Nanobody edits against a Bacillota dUTPase

Target dUTPase: MNWNELFQMQQRLDQRIQAEHGLEDADLFSKKVLALLVELGELANETRCFKFWSLKPAKEQQVILEEYVDGLHFILSLGLEKSLYYQGALGVENGPVDTTEQFQNVFSSVHLFQESPTQAHYEQLFTAFLQLGITLGFTELEIQEAYYKKNEVNHQRQEEGY

Starting nanobody: EVQLVESGGGLVQAGGSLRLSCAASGRTSGTFAMGWFRQAPGKERTFVARIWLRYGITYYADSVKGRFTISRDNAKNTVYLQMNSLKPEDTAIYYCAALVLDSGGTIQEYWGQGTQVTVSS

Folding the sequences together gives this model.
């Protein structure tokens, strides 16, 4: 799958946000890391994978996909902040793995990337996030098309002052 | 409200070509994707092709990849499906669809009434 188009789409949105808010020269890395961590927590809540004390079901798959794409938004934006791009060097496992464990792998990868924002650590973060998507039952096509929909909504939000 | 009108369907021999058109009219300013789906007799509607308008990104179902090409004419709010090397299994009603972002940020989905494509052996 070619992820380069998503980086280009994200770059245009990020540049628009920064221009409209006067942030072209700002260092936004730490804020974007926090935003990603918040989105990951929201995604985990929608899956309810860690709530062993509750019988409530997970949210509908479309709701979970939308939250997943919110996280992807910041994964892409973090790469752009450091001029790093996904190359696919590590690959993903076929089929799902344990959901709670994969969330923990993603959180660990975010921490590692924040401490040392290298290409290798970005590959690990992006790969772990893609593996989470597979574990949640999403195909790469579903993820990319959901991103395109969300990108359009985010562009509209900037026109309306969000 | 967006209205979609398909045209270009018909009867064609296997190995032949057809070009479908989908003209969008009405309140089209929020349209950000258009595409084609098809429904064979007795089967569910399936994805054929889509174009994401902002960046011109295209996707195709595996069964049509390399044979079909989706394209657009933004000046006329029209998308096309060029169908080459047609096979009997391409026989279906072809529907145009559009995704439109309304002023409230909600994605609305619109469908045409369909055009019949019949591929004879």
């Amino acid at each position: 799958m070619n992820w380069n188009e998503l980086f280009q789409m994200q770059q245009r949105l990020d540049q628009r946000i920064q221009a409209e808010h006067g942030l072209e020269d700002a260092d936004l890395f730490s804020k974007k890391v926090l935003a990603l961590l918040v989105e990951l927590g929201e995604l985990a809540n929608e899956t309810r994978c860690f709530k062993f004390w509750s019988l409530k079901p997970a949210k509908e798959q479309q709701v979970i996909l939308e939250e997943y794409v919110d996280g992807l938004h910041f994964i892409l934006s973090l790469g752009l902040e450091k001029s790093l791009y996904y190359q696919g060097a590590l690959g993903v496992e076929n089929g799902p793995v344990d959901t709670t464990e994969q969330f923990q792998n993603v959180f660990s990868s975010v921490h590692l990337f924040q401490e040392s924002p290298t290409q290798a650590h970005y590959e690990q973060l992006f790969t772990a996030f893609l593996q989470l998507g597979i574990t949640l039952g999403f195909t790469e096509l579903e993820i990319q098309e959901a991103y395109y929909k969300k990108n359009e909504v985010n562009h509209q939000r900037q026109e309306e002052g969000y | 409200e967006v209205q979609l009108v398909e045209s270009g369907g018909g009867l064609v021999q296997a190995g032949g070509s057809l070009r479908l058109s989908c003209a969008a009219s009405g309140r089209t300013s929020g349209t950000f994707a258009m595409g084609w789906f098809r429904q064979a007799p007795g089967k569910e509607r399936t994805f054929v092709a889509r174009i994401w308008l902002r960046y011109g990104i295209t996707y195709y179902a595996d069964s049509v990849k390399g044979r079909f090409t989706i394209s657009r004419d933004n000046a006329k709010n029209t998308v096309y499906l060029q169908m080459n090397s047609l096979k009997p299994e391409d026989t279906a009603i072809y529907y145009c669809a559009a995704l439109v972002l309304d002023s409230g940020g909600t994605i609305q989905e619109y469908w045409g009434q369909g055009t019949q494509v019949t591929v004879s052996s």

The site is helical, spanning target residues Glu5 to Arg16 and Leu141 to Glu159. Both chains are numbered sequentially, without antibody numbering. All structures and binding effects here are computed, and none is measured. Each variant is compared with the parent, the best design so far.

1. Q: Gain, loss or no change from I107M? A: A large predicted loss. Binder Ile107, in CDR3, rests against target Lys149, whereas methionine leaves no reliable binding pose. A longer, more flexible chain may fit the lysine's hydrocarbon stem less well.

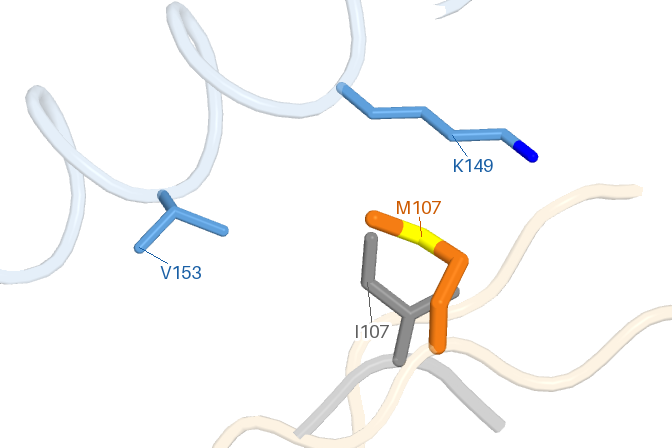
I107M near target Lys149 and Val153, with the old side chain gray, the new orange and target residues blue. Here and below, any dashes link polar atoms that lie close in one sampled model; the discussion ignores those that don't recur across predictions.

2. Q: Could you help me understand how Y55S affects target recognition? A: Predicted recognition suffers greatly. Binder Tyr55, in CDR2, lies against target Met9 and Arg12. Serine is probably too small to cover them, and the complex becomes uncertain.

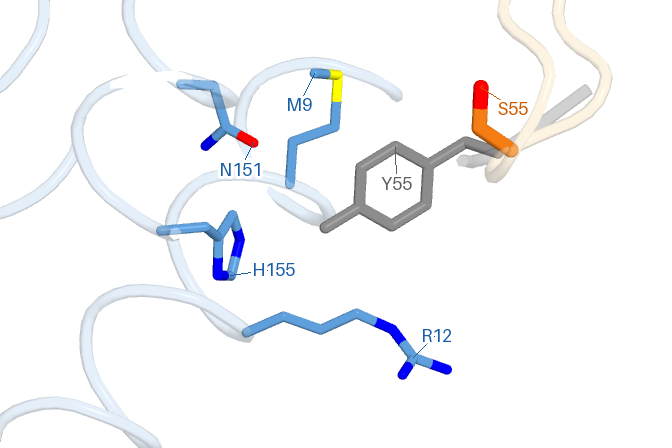
Y55S, overlaid on the parent's pose, near target Met9 and Arg12.

3. Q: What is the expected binding outcome of G105Y? A: Probably much diminished binding. The backbone of CDR3 Gly105 hydrogen-bonds to target Gln156. With tyrosine no dependable pose emerges, perhaps because the loop needs glycine's flexibility or lacks room for a ring.

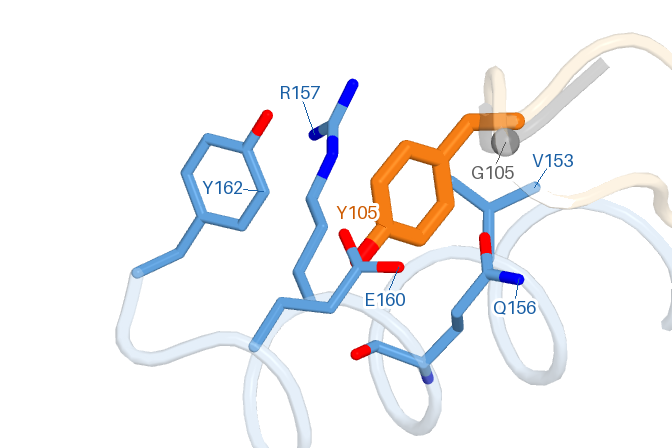
G105Y, overlaid on the parent's pose, near target Val153 and Gln156.

4. Q: Can Y59V be regarded as beneficial for engaging the target? A: Yes, it is predicted to help. CDR2 Tyr59 touches target Leu141, Glu145 and Tyr148 and hydrogen-bonds to Gln144 and Tyr148. Valine keeps Leu141, while binder Trp52 gains a hydrogen bond to Glu145. The smaller residue may let the loop settle better. This variant becomes the parent.

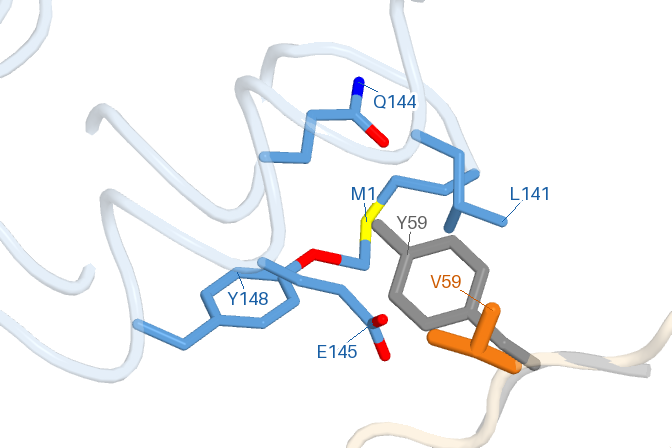
Y59V near target Leu141, Gln144, Glu145 and Tyr148.

5. Q: Weaker or stronger: the binder with L101M? A: Neither, as modelled. At this CDR3 position, both hydrophobic side chains meet target Glu152, Val153 and Gln156. Binder Ile57 loses touch with target Glu5, and binder Asp102 loses its backbone hydrogen bond to Gln156, at little apparent cost. Leucine stays.

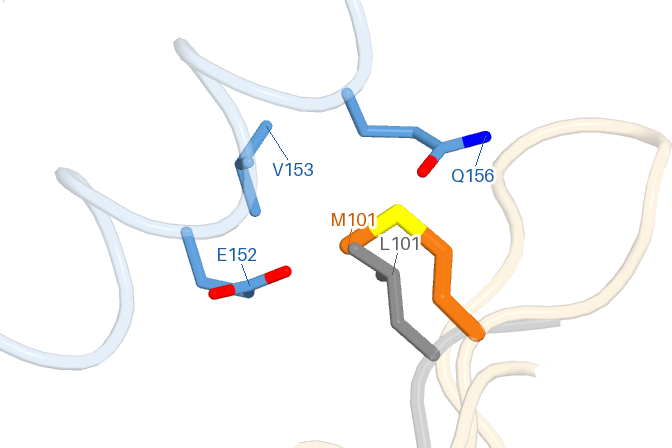
L101M near target Glu152, Val153 and Gln156.

6. Q: How does Y55W+I57K+D102N change affinity? A: It probably lowers it sharply. The edits enlarge the binder's ring at 55, put a charge where CDR2 Ile57 meets target Glu5, Met9 and Tyr148, and neutralise CDR3 Asp102, whose backbone bonds to Gln156. No convincing pose remains, and no single edit can be blamed.

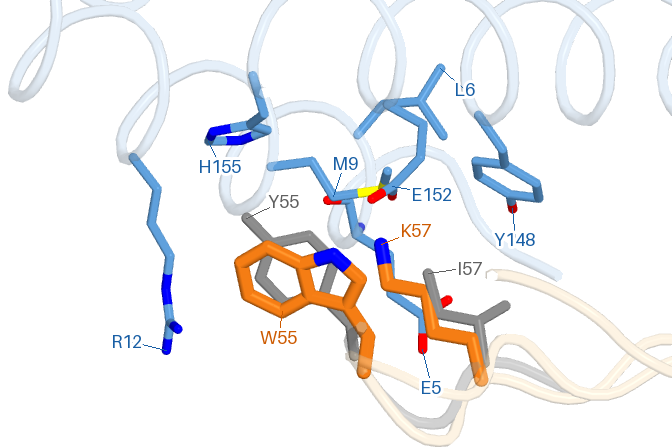
Y55W+I57K, overlaid on the parent's pose, near target Glu5, Met9, Arg12 and Tyr148.

7. Q: Gain, loss or no change from F32A+R54V+I57L? A: A large predicted loss. CDR1 Phe32 covers target Lys149 and Glu152, while CDR2 Arg54 forms a salt bridge with Glu152 and leans on His155. Removing both ring and charge while reshaping binder residue 57 leaves the pose unresolved, with each edit's share unknown.

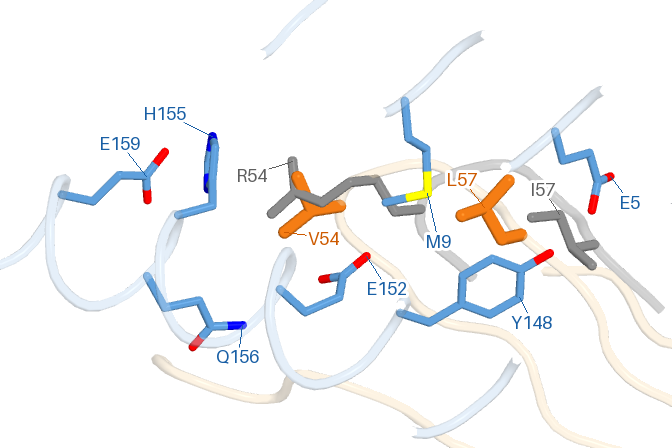
R54V+I57L near target Met9, Tyr148, Glu152 and His155.

8. Q: What does G104S do to target recognition? A: Predicted recognition looks essentially the same. Neither glycine nor serine at this CDR3 position makes lasting contact with the target. The parent stays.

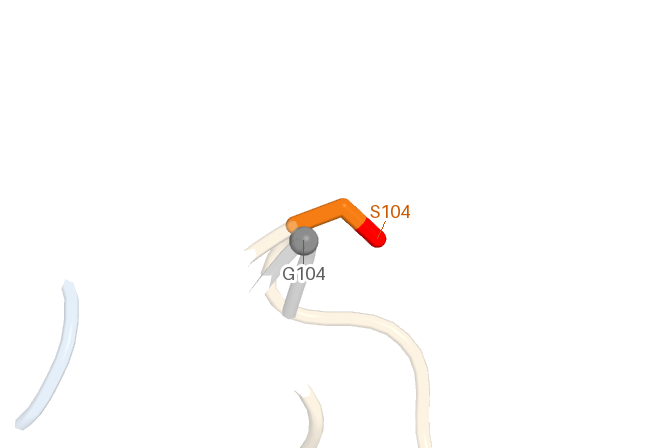
G104S, with no target residue close enough to draw.

9. Q: What is the expected binding outcome of W52Y? A: Probably improved binding. CDR2 Trp52 contacts target Glu145, Tyr148 and Lys149. Tyrosine keeps the first two and the hydrogen bond to Glu145, but loses Lys149, which now lies near the like-charged binder Arg50. These contacts do not explain the gain. The parent now carries W52Y+Y59V.

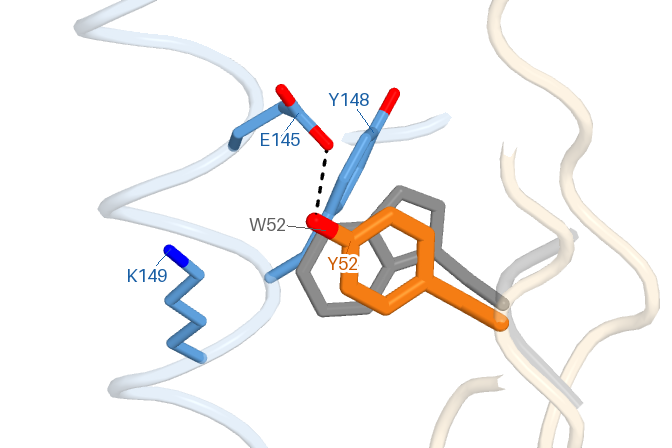
W52Y near target Glu145, Tyr148 and Lys149.

10. Q: Can F32I+Y52V+Y55A be regarded as beneficial? A: No, it is predicted to be highly detrimental. Three binder rings go at once, including Tyr55, which in this parent also hydrogen-bonds to target His155. The smaller replacements probably cover too little of the helices, and no trustworthy pose is found.

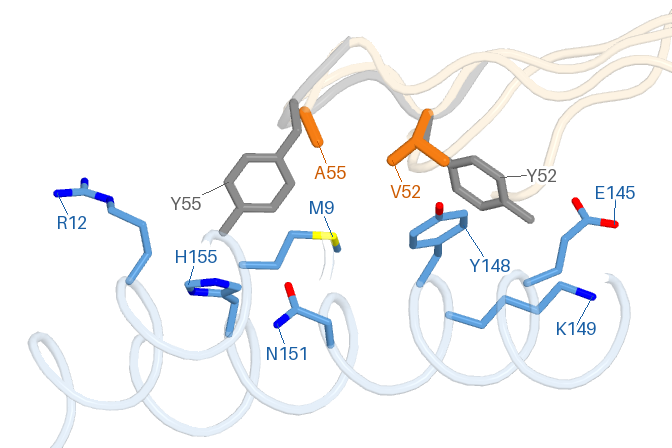
Y52V+Y55A, overlaid on the parent's pose, near target Met9, Arg12, Glu145 and Tyr148.

11. Q: Weaker or stronger: the binder with Y55R+I57F+I107V? A: Much weaker, as modelled. The edits place a positive charge by target Arg12, add bulk by Met9 and Tyr148, and shorten the side chain facing Lys149. Any of these could account for the lack of a settled pose.

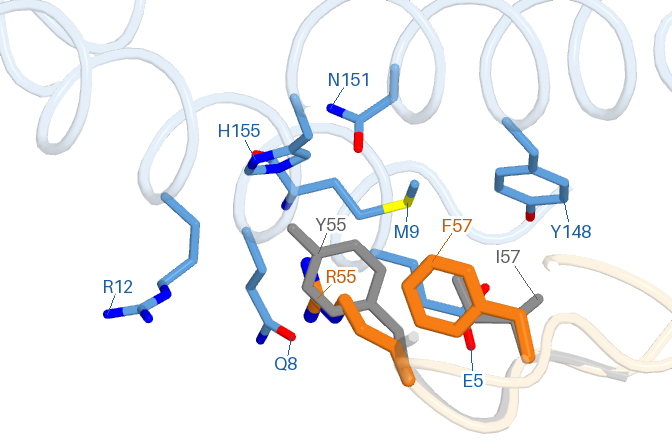
Y55R+I57F, overlaid on the parent's pose, near target Met9, Arg12 and Tyr148.

12. Q: How does I107V alone change affinity? A: It probably lowers it. One carbon shorter, valine no longer holds contact with target Lys149, and binder Arg50 also ceases to sit near that lysine. Given the methionine result, both reach and shape seem to matter here.

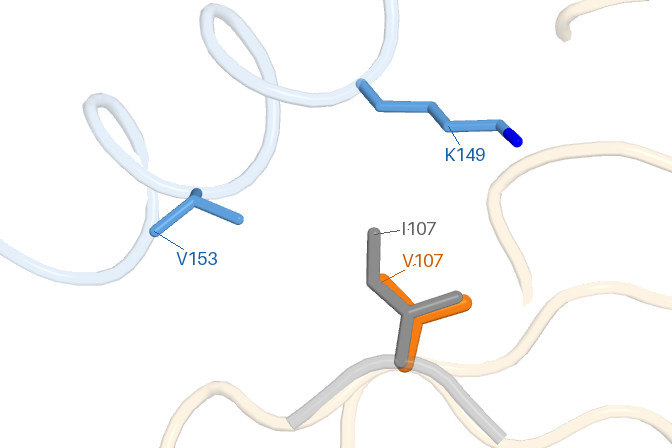
I107V near target Lys149 and Val153.

13. Q: Gain, loss or no change from G104S, now that the parent has Tyr52? A: No predicted change. Binder residue 104 again has no consistent target partner, so serine seems merely tolerated. Glycine stays.

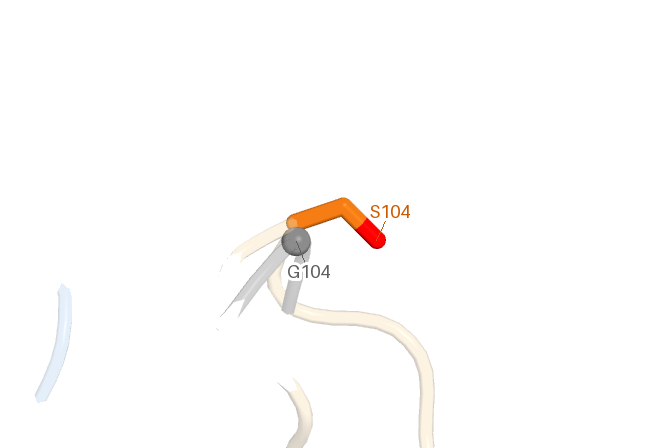
G104S, with no target residue within drawing range.

14. Q: How does L101M affect recognition in the present parent? A: Predicted recognition suffers. Methionine still meets target Glu152, Val153 and Gln156, so the contacts offer no explanation. An edit that is neutral in one parent can be costly in another.

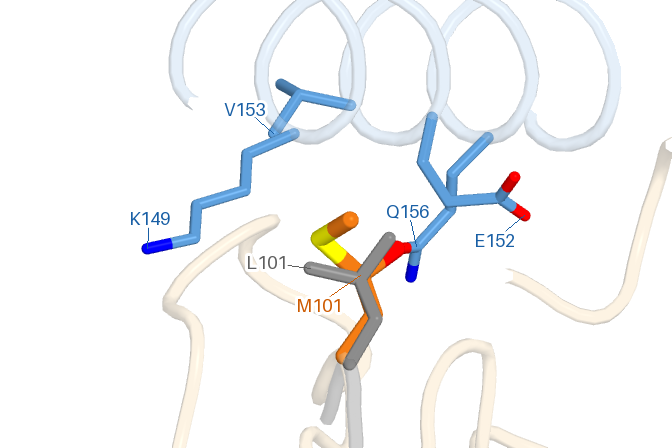
L101M near target Lys149, Glu152, Val153 and Gln156.

15. Q: What is the expected binding outcome of R54E+Y55G+D102W? A: Probably much diminished binding, with no credible pose. Binder Arg54 now pairs with both target Glu152 and Glu159, which glutamate would likely repel. However, binder Tyr55 also loses its ring and position 102 gains a large one, so the cause is not isolated.

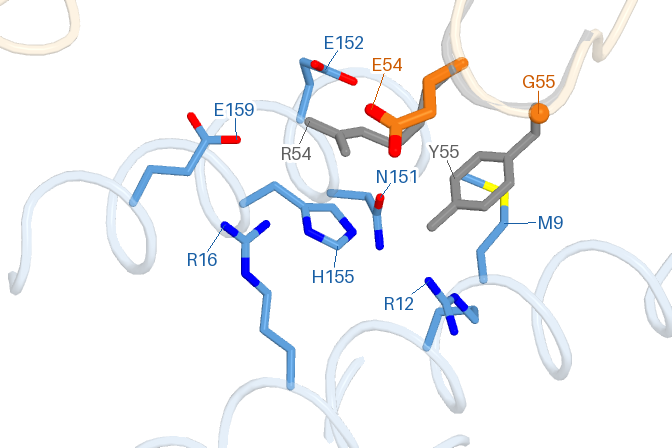
R54E+Y55G, overlaid on the parent's pose, near target Arg12, Glu152, His155 and Glu159.

16. Q: Can I57F alone be regarded as beneficial? A: No, it is predicted to be highly detrimental. Phenylalanine retains isoleucine's contacts with target Glu5, Met9 and Tyr148, while binder Arg50 is no longer close to Lys149. The contacts hardly explain so large a drop, though a rigid ring may fit poorly here.

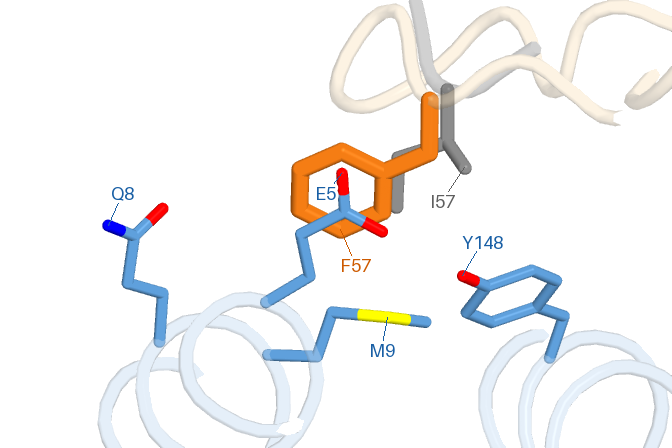
I57F near target Glu5, Met9 and Tyr148.

17. Q: Weaker or stronger: the binder with I57V+V59T+G104S? A: Stronger, as modelled. Binder Val57 keeps target Met9 and Tyr148 but releases Glu5. Binder Thr59 adds Gln144 and Tyr148 to valine's contacts with Leu141 and Glu145, and hydrogen-bonds to Glu145. Binder Phe47 (framework), Arg50 and Tyr52 gain packing with target Leu141, Glu145 and Lys149, respectively. Ser104 still has no steady partner and is neutral alone, which points to the CDR2 edits without separating them. All three are carried forward.

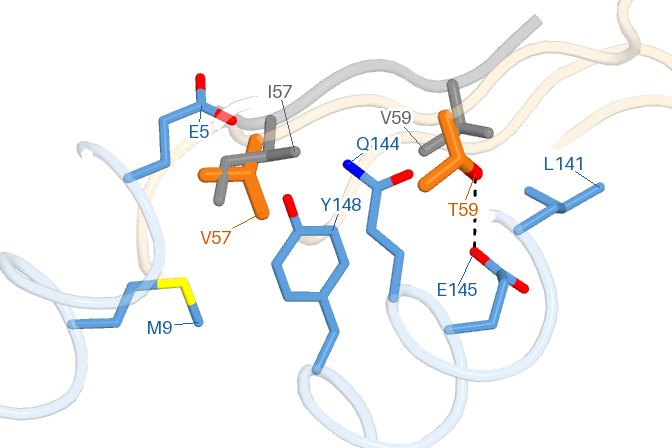
I57V+V59T near target Met9, Leu141, Gln144, Glu145 and Tyr148.

18. Q: How does R50L change affinity? A: It probably lowers it sharply. CDR2 Arg50 lies against target Glu145 and forms a salt bridge with it. Leucine only grazes that glutamate, and binder Tyr52 loses its packing against Glu145 and Lys149. The charge pair apparently outweighs any repulsion from Lys149. Arginine stays.

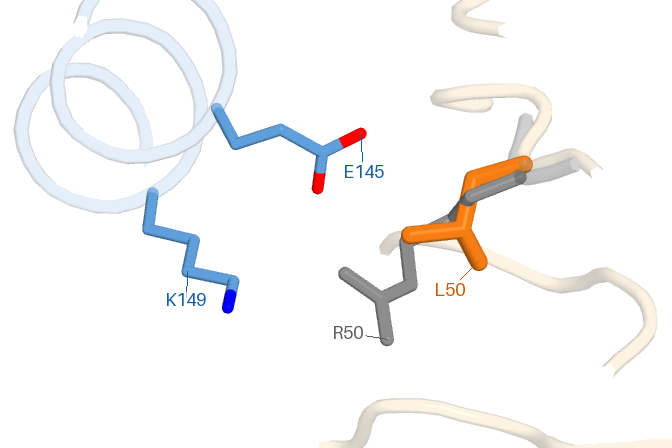
R50L near target Glu145 and Lys149.

The best design is variant 17, carrying W52Y+I57V+Y59T+G104S relative to the start. Its predicted binding is far better than the starting nanobody's, although the modelled interface is only moderately certain.

Final nanobody: EVQLVESGGGLVQAGGSLRLSCAASGRTSGTFAMGWFRQAPGKERTFVARIYLRYGVTTYADSVKGRFTISRDNAKNTVYLQMNSLKPEDTAIYYCAALVLDSSGTIQEYWGQGTQVTVSS

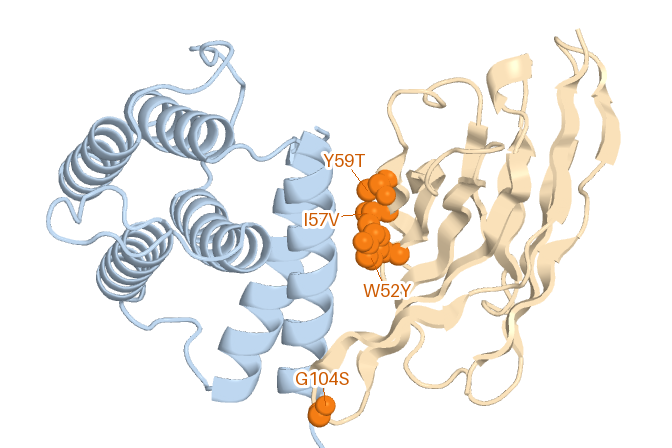
The final complex, with the target pale blue, the binder pale orange and the changed side chains as orange spheres.

What does this target want from a binder? The predictions favor a CDR2 built around target Glu145, with arginine at binder position 50 for the salt bridge, tyrosine at 52 for packing and a hydrogen bond, and a small branched residue at 59, threonine in the best design. They also favor tyrosine at 55 against target Met9 and Arg12, and a compact aliphatic residue at 57 against Met9 and Tyr148.

In CDR3, they favor leucine at 101 against target Val153 and its neighbours, glycine at 105, and isoleucine at 107 against Lys149, while 104 accepts glycine or serine. Binder Phe32, Arg54 and Asp102 make contacts that seem worth keeping, though none is tested alone.

The predictions argue against removing the charge at binder position 50, shrinking 55, placing an aromatic ring at 57 or 105, and lengthening or shortening 107.